A minibinder against a WD40 repeat protein from Nostocales

The surface covered by this 67-residue minibinder was a run of strands and loops on a WD40 repeat domain-containing protein from Nostocales. It presented aromatic rings at one end, asparagines and serines in the middle, and small or aliphatic side chains at the other end.

Target, possibly one domain of the full protein: TIASASYDKTVKLWNRKGQLLQTLQGHSDSVWGVAFSPDGQTIASASYDKTVKLWNRKGQLLQTLQGHSDSVNSVAFSPDGQTIVSASSDNTVKLWNRKGQLLQTLQGHSSSVNSVAFSPDGQTIASASSDNTVKLWNRNGQLLQALKGHSSSVLGVAFSPDGQTIVSASSDKTVKLWNLNFDVNDLMIKGCAWMRDYLQNNPNVSQNDRHLCDDIGTRR

Starting binder: MTEEERRERERRRERYYRRAARLAVARLVARGDGAPEEVEAEFVAMLELVDANIDRLEPGDNPFPAQ

Predicted starting complex, target first:
């Protein structure tokens, strides 16, 4: 089953043979984003009417997620299907549960948020904005990182399947890859694999510094 | 062209630009080879198609070639 966002205020569900199965009516303005839950049983739709709507496959409306103060541009499910993330022209990303309750608002972008994605492990959210940045957040609403380099609105963002790379596309006519391997602990593991001989054997290293790597990289 | 017509045209263009960007990031992720240059060229071509057809596009139109 394939879902398409229709800019005539509906979402249409199709089978693989191109036959229309359902039309999801209820939005009062254009639908800009659509996502299936991981189990394929729930559809989320994001609309210029400032709402996200959740539907079952029979076309029944399950929930309306109200709280954004401007167009909703993008929507995604977490990998476990229990959290919905939405990106809006109100400069925020919002996290919701399946019952329609707002869990978090991610504030920090200075212009419209155009696209949003969950990492494969469900612990990180990426957001792309007309402020020319991609931002990474944890589920508690804390900004983890800002990825700067695009010279115009960032319009699309996705994680690689292993979660180690962000892909972004921008009105600056570029598509960029961002390596996320600079977590402090990960940098210490890689650095310690490289620096072990230096730390152990250089006479100019203090005794305390010789042990910087003793417990790094030994976890199973 | 009135100012309101110009703003509406820009809003339509932005909407289709976002669609092109989502397709581009999805294609690069699906390829998995970390070689964005081909995807970037396709992305730029999609943006050019939007610009060339913006006055003919209706809500719900797909300006991009079918695979």
């Amino acid at each position: 089953t394939i879902a398409s966002a229709s800019y005539d205020k509906t979402v249409k569900l199709w089978n693989r043979k191109g036959q229309l199965l359902q039309t999801l009516q209820g939005h009062s303005d254009s639908v800009w984003g659509v996502a299936f839950s991981p189990d394929g049983q729930t559809i989320a739709s994001a609309s210029y009417d400032k709402t996200v709507k959740l539907w079952n496959r029979k076309g029944q409306l399950l929930q309306t997620l109200q709280g954004h103060s401007d167009s909703v541009n993008s929507v995604a499910f977490s990998p476990d299907g229990q959290t919905i993330v939405s990106a809006s022209s109100d400069n925020t990303v919002k996290l919701w549960n399946r019952k329609g309750q707002l869990l978090q608002t991610l504030q920090g972008h200075s212009s419209s948020v155009n696209s949003v994605a969950f990492s494969p492990d469900g612990q990180t959210i990426a957001s792309a904005s007309s402020d020319n940045t991609v931002k990474l957040w944890n589920r508690n609403g804390q900004l983890l990182q800002a990825l700067k380099g695009h010279s115009s609105s960032v319009l699309g963002v996705a994680f690689s399947p292993d979660g180690q790379t962000i892909v972004s596309a921008s009105s600056d006519k570029t598509v960029k890859l961002w390596n996320l391997n600079f977590d402090v602990n990960d940098l210490m593991i890689k650095g310690c694999a490289w620096m072990r001989d230096y730390l152990q054997n250089n006479p100019n290293v203090s005794q305390n510094d010789r042990h910087l790597c003793d417990d790094i990289g030994t976890r199973r | 062209m009135t100012e309101e017509e110009r703003r509406e045209r820009e809003r339509r263009r932005e909407r289709y630009y976002r669609r092109a960007a989502r397709l581009a990031v999805a294609r690069l992720v699906a390829r998995g080879d970390g070689a964005p240059e081909e995807v970037e060229a396709e992305f730029v071509a999609m943006l050019e198609l939007v610009d060339a057809n913006i006055d003919r596009l209706e809500p719900g139109d797909n300006p991009f070639p079918a695979q």

All structures were predicted, and all outcomes were computed from their interfaces rather than measured. Each mutant was made from the running best binder and compared with it.

The first mutation, Ala21Leu, enlarged a residue in the binder's first helix that rested on target Leu155. The modelled interaction became far weaker. No binding arrangement could be predicted with confidence, which suggested too little room for leucine.

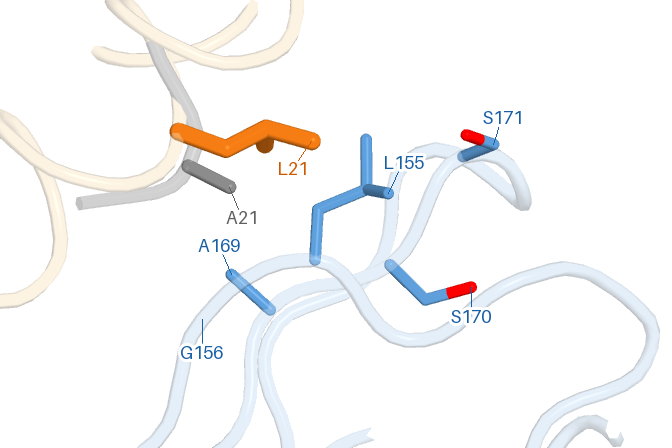
Ala21Leu near target Leu155 and Gly156, with the old side chain gray, the new one orange and target residues blue. The close-ups each come from a single predicted structure, whose polar contacts are dashed; the discussion ignores those that don't recur across predictions.

Arg22Trp, in the same helix, replaced an arginine that hydrogen-bonded to the backbone of target Trp32, Asn73 and Asn114. Predicted binding fell sharply, and the binder had no reliable placement. A rigid, bulky indole probably could not fit where the flexible arginine had reached.

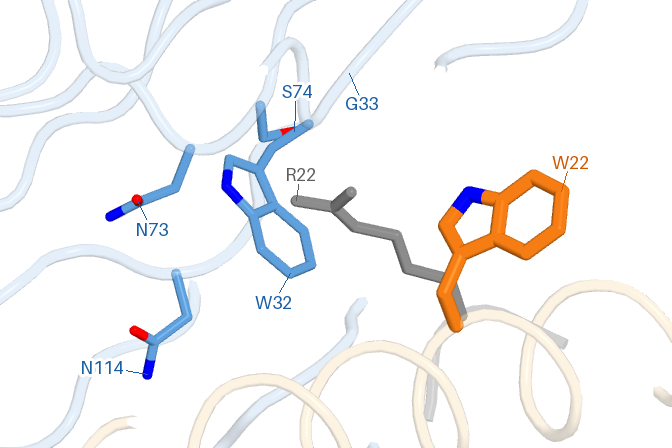
Arg22Trp beside target Trp32, Asn73 and Asn114.

Arg22Ile exchanged the same hydrogen-bonding side chain for a branched hydrocarbon. The modelled interaction weakened. Isoleucine only grazed target Ser115, Leu155 and Gly156, and was presumably too short and nonpolar for this polar site.

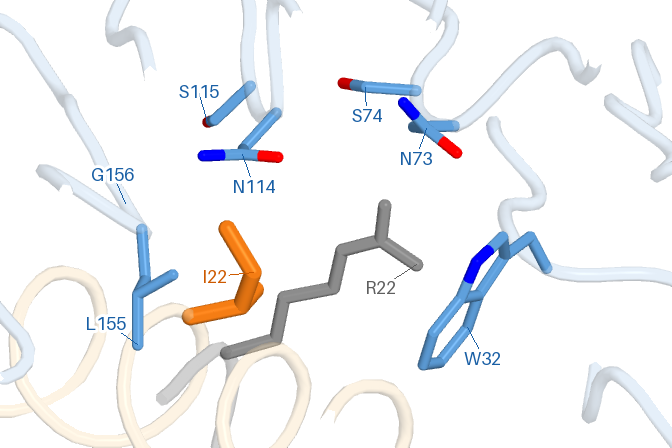
Arg22Ile among target Asn114, Ser115, Leu155 and Gly156.

Gly60Leu added a side chain to a binder loop residue that brushed target Tyr7. The result was a weaker computed interaction. Leucine lay against Tyr7, but the binder shifted, its Asp61 bonding to target Ser6 and its Phe64 meeting target Ala3 and Val34. These new contacts apparently did not repay the rearrangement.

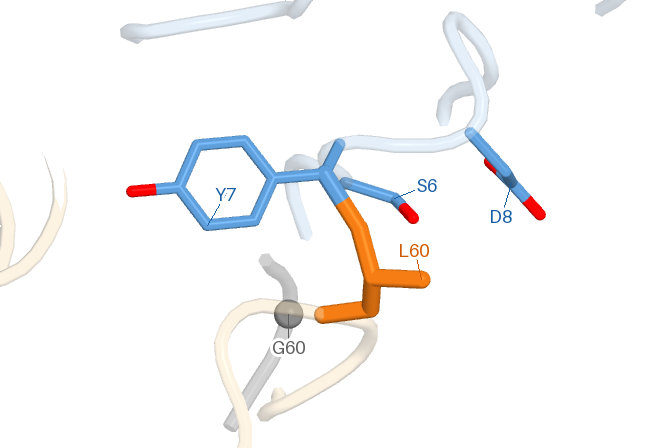
Gly60Leu near target Ser6, Tyr7 and Asp8.

Arg18Ser and Phe43Gln were made together. In the first helix, Arg18 had touched target Trp32, Asn73 and Leu155 and hydrogen-bonded to Asn114; in the second, Phe43 had covered target Ala169, Ser170, Lys173 and Val175. The modelled interaction was much weaker, with no dependable complex. Lost packing was a likely cause, though neither mutation could be blamed alone.

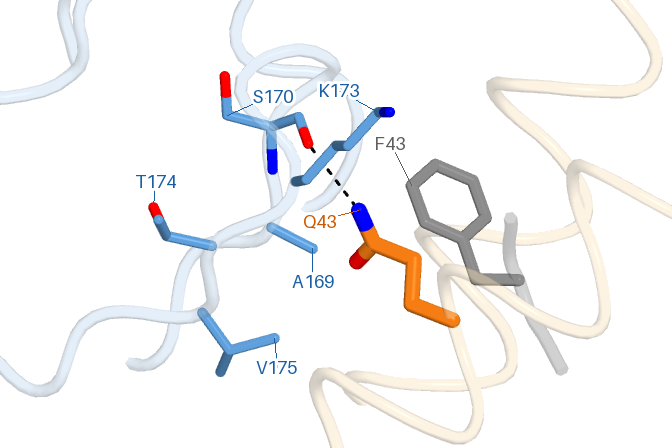
Phe43Gln beside target Ala169, Ser170, Lys173 and Val175.

Glu40Ala shortened a second-helix residue that lay on target Thr174 and Val175 and hydrogen-bonded to the latter's backbone. A large loss of predicted binding followed. Alanine kept only the packing against Val175, suggesting that the carboxylate's hydrogen bond mattered.

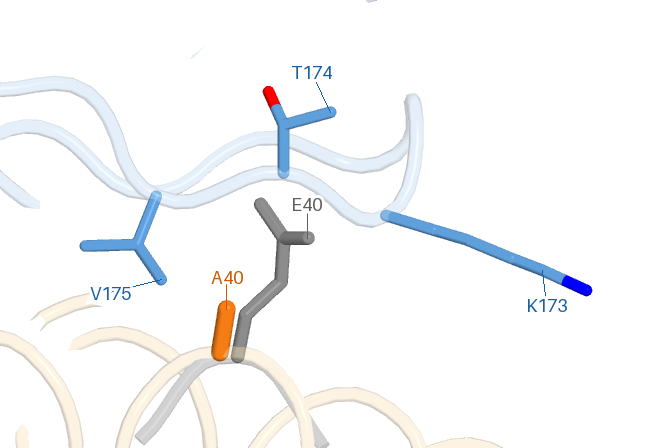
Glu40Ala beside target Thr174 and Val175.

Tyr17Lys removed a first-helix ring that leaned on target Leu155. This weakened the modelled interaction. Lysine scarcely reached the leucine, and binder Phe43 lost target Lys173, although binder Arg11 gained target Tyr48. A broad ring probably covered Leu155 better than a charged chain could.

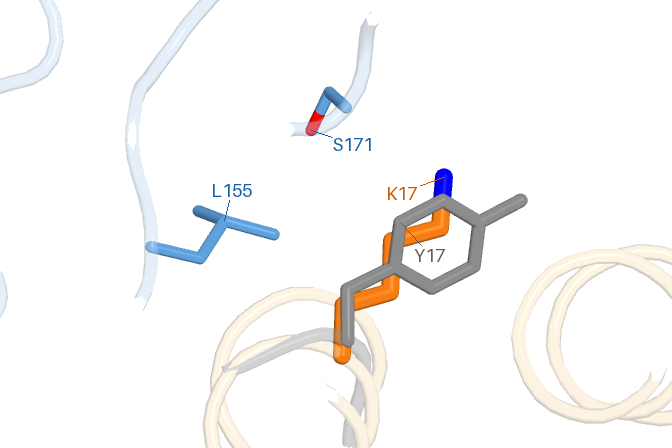
Tyr17Lys near target Leu155 and Ser171.

Arg15Tyr changed a first-helix residue lying against target Tyr7 and Trp32. The modelled interaction grew stronger, and this mutant replaced the starting design as the running best. Tyrosine kept both contacts and hydrogen-bonded to the Tyr7 backbone, while binder Arg11 gained a salt bridge to target Asp29, a hydrogen bond to Ser30 and packing against Tyr48. Both the aromatic pairing and these neighbouring contacts may have contributed.

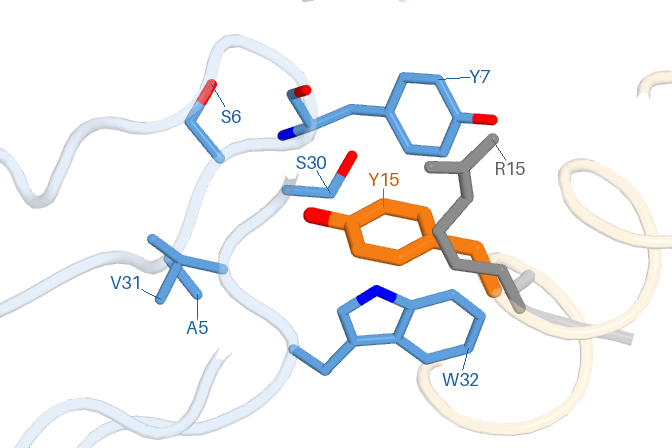
Arg15Tyr beside target Tyr7 and Trp32.

Tyr15Arg took that ring away from target Tyr7 and Trp32, while Arg22Gln replaced the arginine bonded to the target backbone. Predicted binding stayed about level, and neither mutation was kept. Arg15 touched Trp32, Gln22 skimmed target Ser74, Ser115 and Leu155, and the salt bridge from binder Arg11 disappeared. The contacts did not explain why so little changed; perhaps polar glutamine suited the site better than isoleucine or tryptophan had.

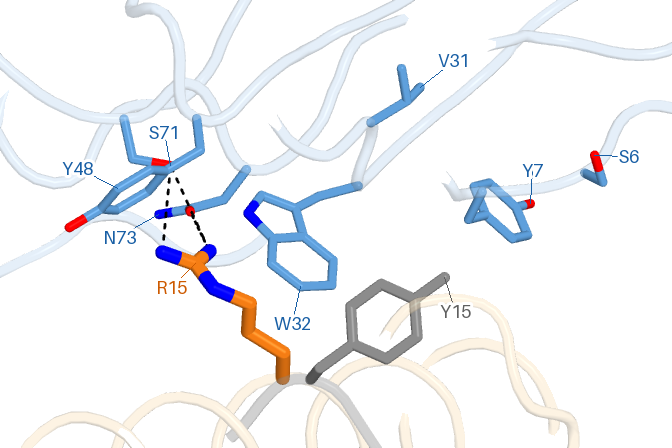
Tyr15Arg near target Tyr7 and Trp32.

Phe43Tyr and Val44Glu altered second-helix neighbours that both touched target Lys173, with the ring also covering Ala169, Ser170 and Val175. The modelled interaction was essentially unchanged, so the running best stood. Tyrosine added target Thr174 and a hydrogen bond to the Ser170 backbone, and glutamate lay against Lys173 without a salt bridge. The cost of stripping water from the new polar groups may have offset any gain.

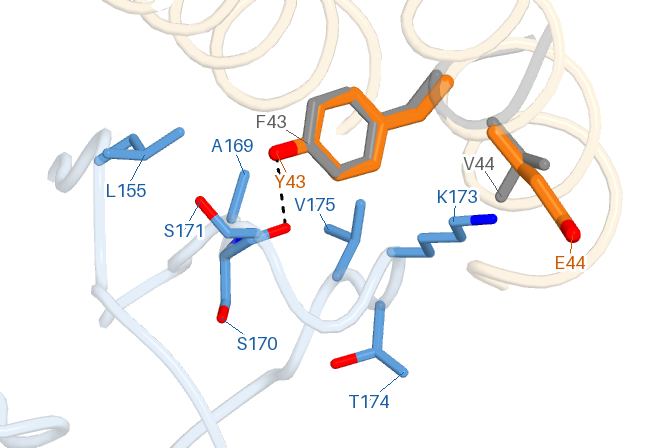
Phe43Tyr and Val44Glu beside target Ser170, Lys173 and Thr174.

Glu40Arg reversed the charge of the residue bonded to target Val175, and the accompanying Leu47Ile changed a second-helix residue that grazed target Lys173. Computed binding weakened. Arginine hardly reached Val175, isoleucine made no lasting contact, and the first helix lost contacts with target Tyr7 and Trp32. The missing glutamate bond was again a plausible cause, although not isolated here.

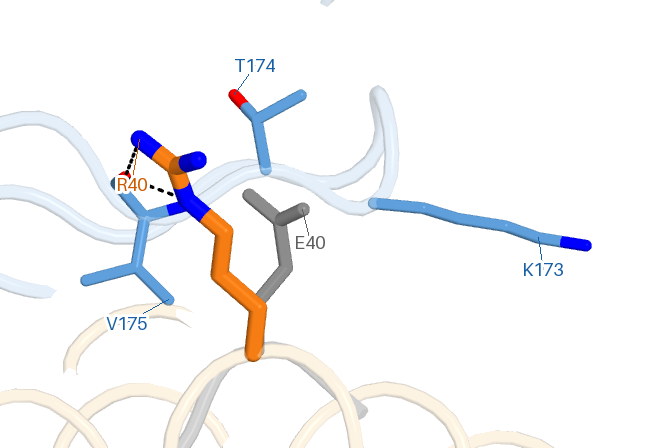
Glu40Arg near target Lys173, Thr174 and Val175.

Ala21Gly removed the methyl group resting on target Leu155, while Asp33Leu changed a binder loop residue with no stable target contact. Together they strengthened the modelled interaction and were carried forward. Glycine lightly touched target Leu155, Gly156 and Ala169, and leucine settled against target Ser160, Thr165 and Leu177. This wider footprint may have outweighed small losses elsewhere, including the bond from binder Tyr15 to target Tyr7.

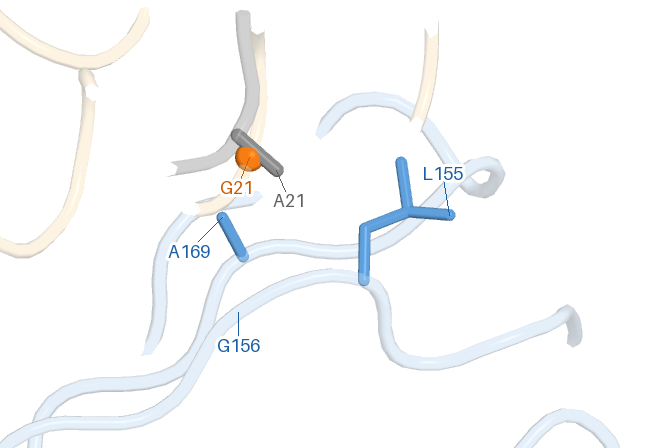
Ala21Gly near target Leu155, Gly156 and Ala169.

Gly21Ala restored the methyl group where glycine had skimmed the target around Leu155. It made little difference to predicted binding, and glycine stayed. Alanine again rested on Leu155. Since either small residue served, the preceding gain most likely came from binder Leu33.

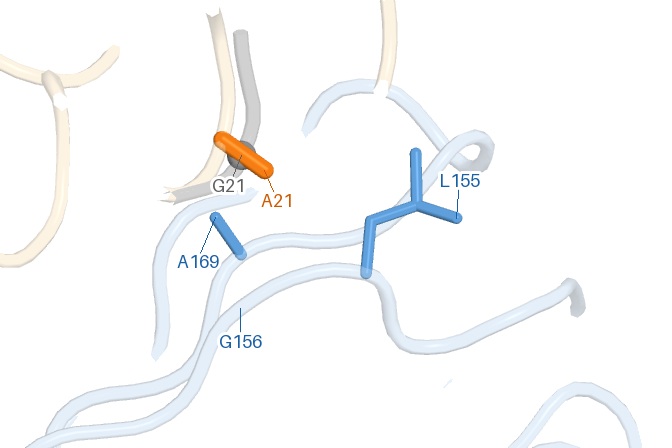
Gly21Ala near target Leu155, Gly156 and Ala169.

Pro59Ser replaced a binder loop proline that sat against target Tyr7. The modelled interaction weakened greatly, leaving the binder's position uncertain. Proline probably both stiffened the loop and offered a nonpolar face to the aromatic ring, and serine could do neither.

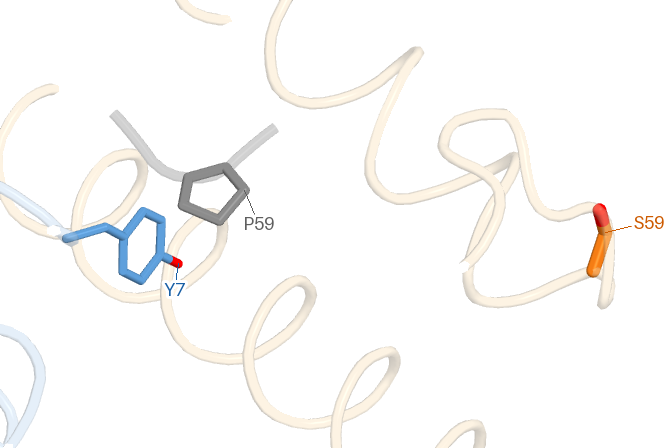
Pro59Ser near target Tyr7, with the mutant laid onto the earlier design's pose.

Pro36Leu lengthened a second-helix residue that only just reached target Leu177. With a stronger modelled interaction, this mutant became the running best. Leucine packed against target Val175 and Leu177, although binder Leu28 lost the latter, and binder Arg18 regained target Trp32. The longer side chain likely covered this hydrophobic strand more fully.

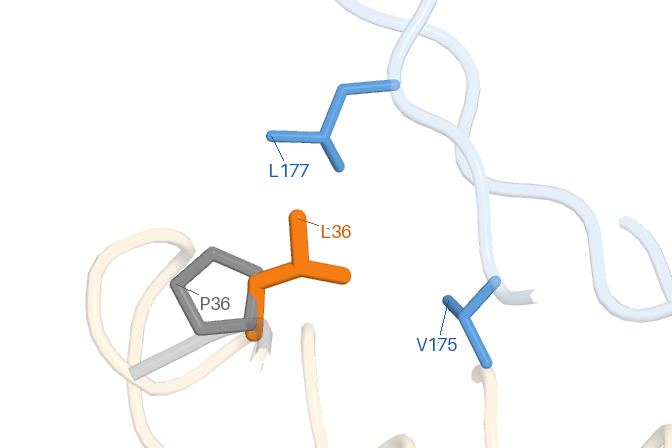
Pro36Leu beside target Val175 and Leu177.

Tyr15Trp enlarged the ring that touched target Tyr7 and Trp32 and by now hydrogen-bonded to the Val31 backbone, while Leu36Ile reshaped the side chain on target Val175 and Leu177. The computed interaction held steady, and the pair was not kept. Both residues preserved those contacts, and tryptophan added target Ser6. Side-chain class seemed to matter more than exact shape, although opposing effects could have cancelled.

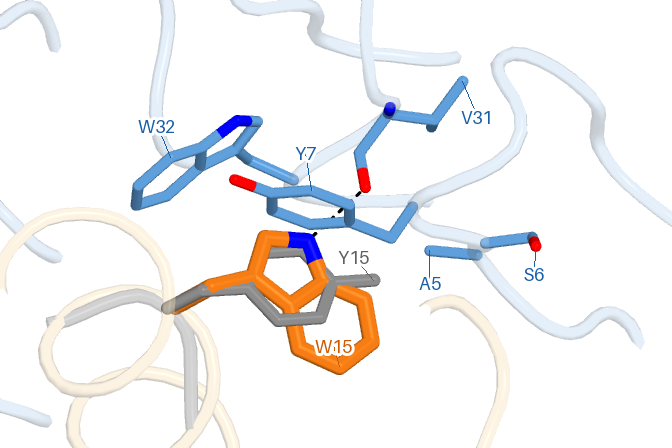
Tyr15Trp among target Ser6, Tyr7, Val31 and Trp32.

The best design overall carried Arg15Tyr, Ala21Gly, Asp33Leu and Pro36Leu. Its interface was predicted with confidence, and its modelled interaction was far stronger than that of the starting design.

Final binder: MTEEERRERERRREYYYRRAGRLAVARLVARGLGALEEVEAEFVAMLELVDANIDRLEPGDNPFPAQ

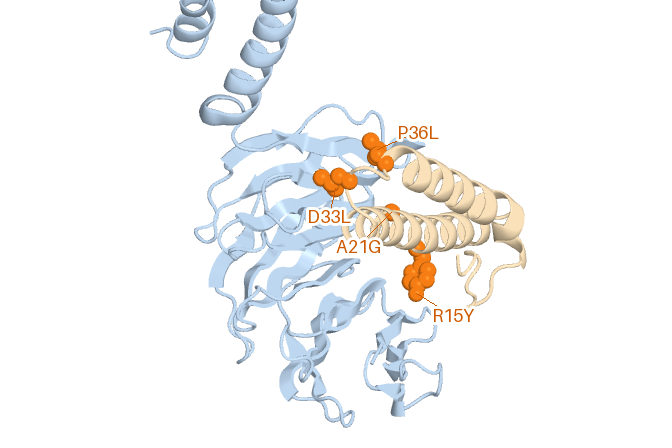
The whole final complex, with the target pale blue, the binder pale orange and side chains that differ from the start as orange spheres.

The predictions favored a binder that met target Tyr7 and Trp32 with rings: an aromatic residue at position 15 and proline at 59. Near target Leu155 they favored tyrosine at 17 and glycine or alanine at 21. Binder Arg18 and Arg22 supplied hydrogen bonds across the polar middle, although glutamine at 22 was tolerated in one pairing, and binder Val25, never mutated, lay across the adjoining strands. Toward target Val175 and Leu177, the preference was for aliphatic side chains at 33 and 36, glutamate at 40 to engage the backbone, and probably an aromatic ring at 43. The predictions argued against leucine at 21 or 60, hydrophobic replacements at 22, lysine at 17, serine at 59, loss of the glutamate at 40, and giving up Arg18 and Phe43 together.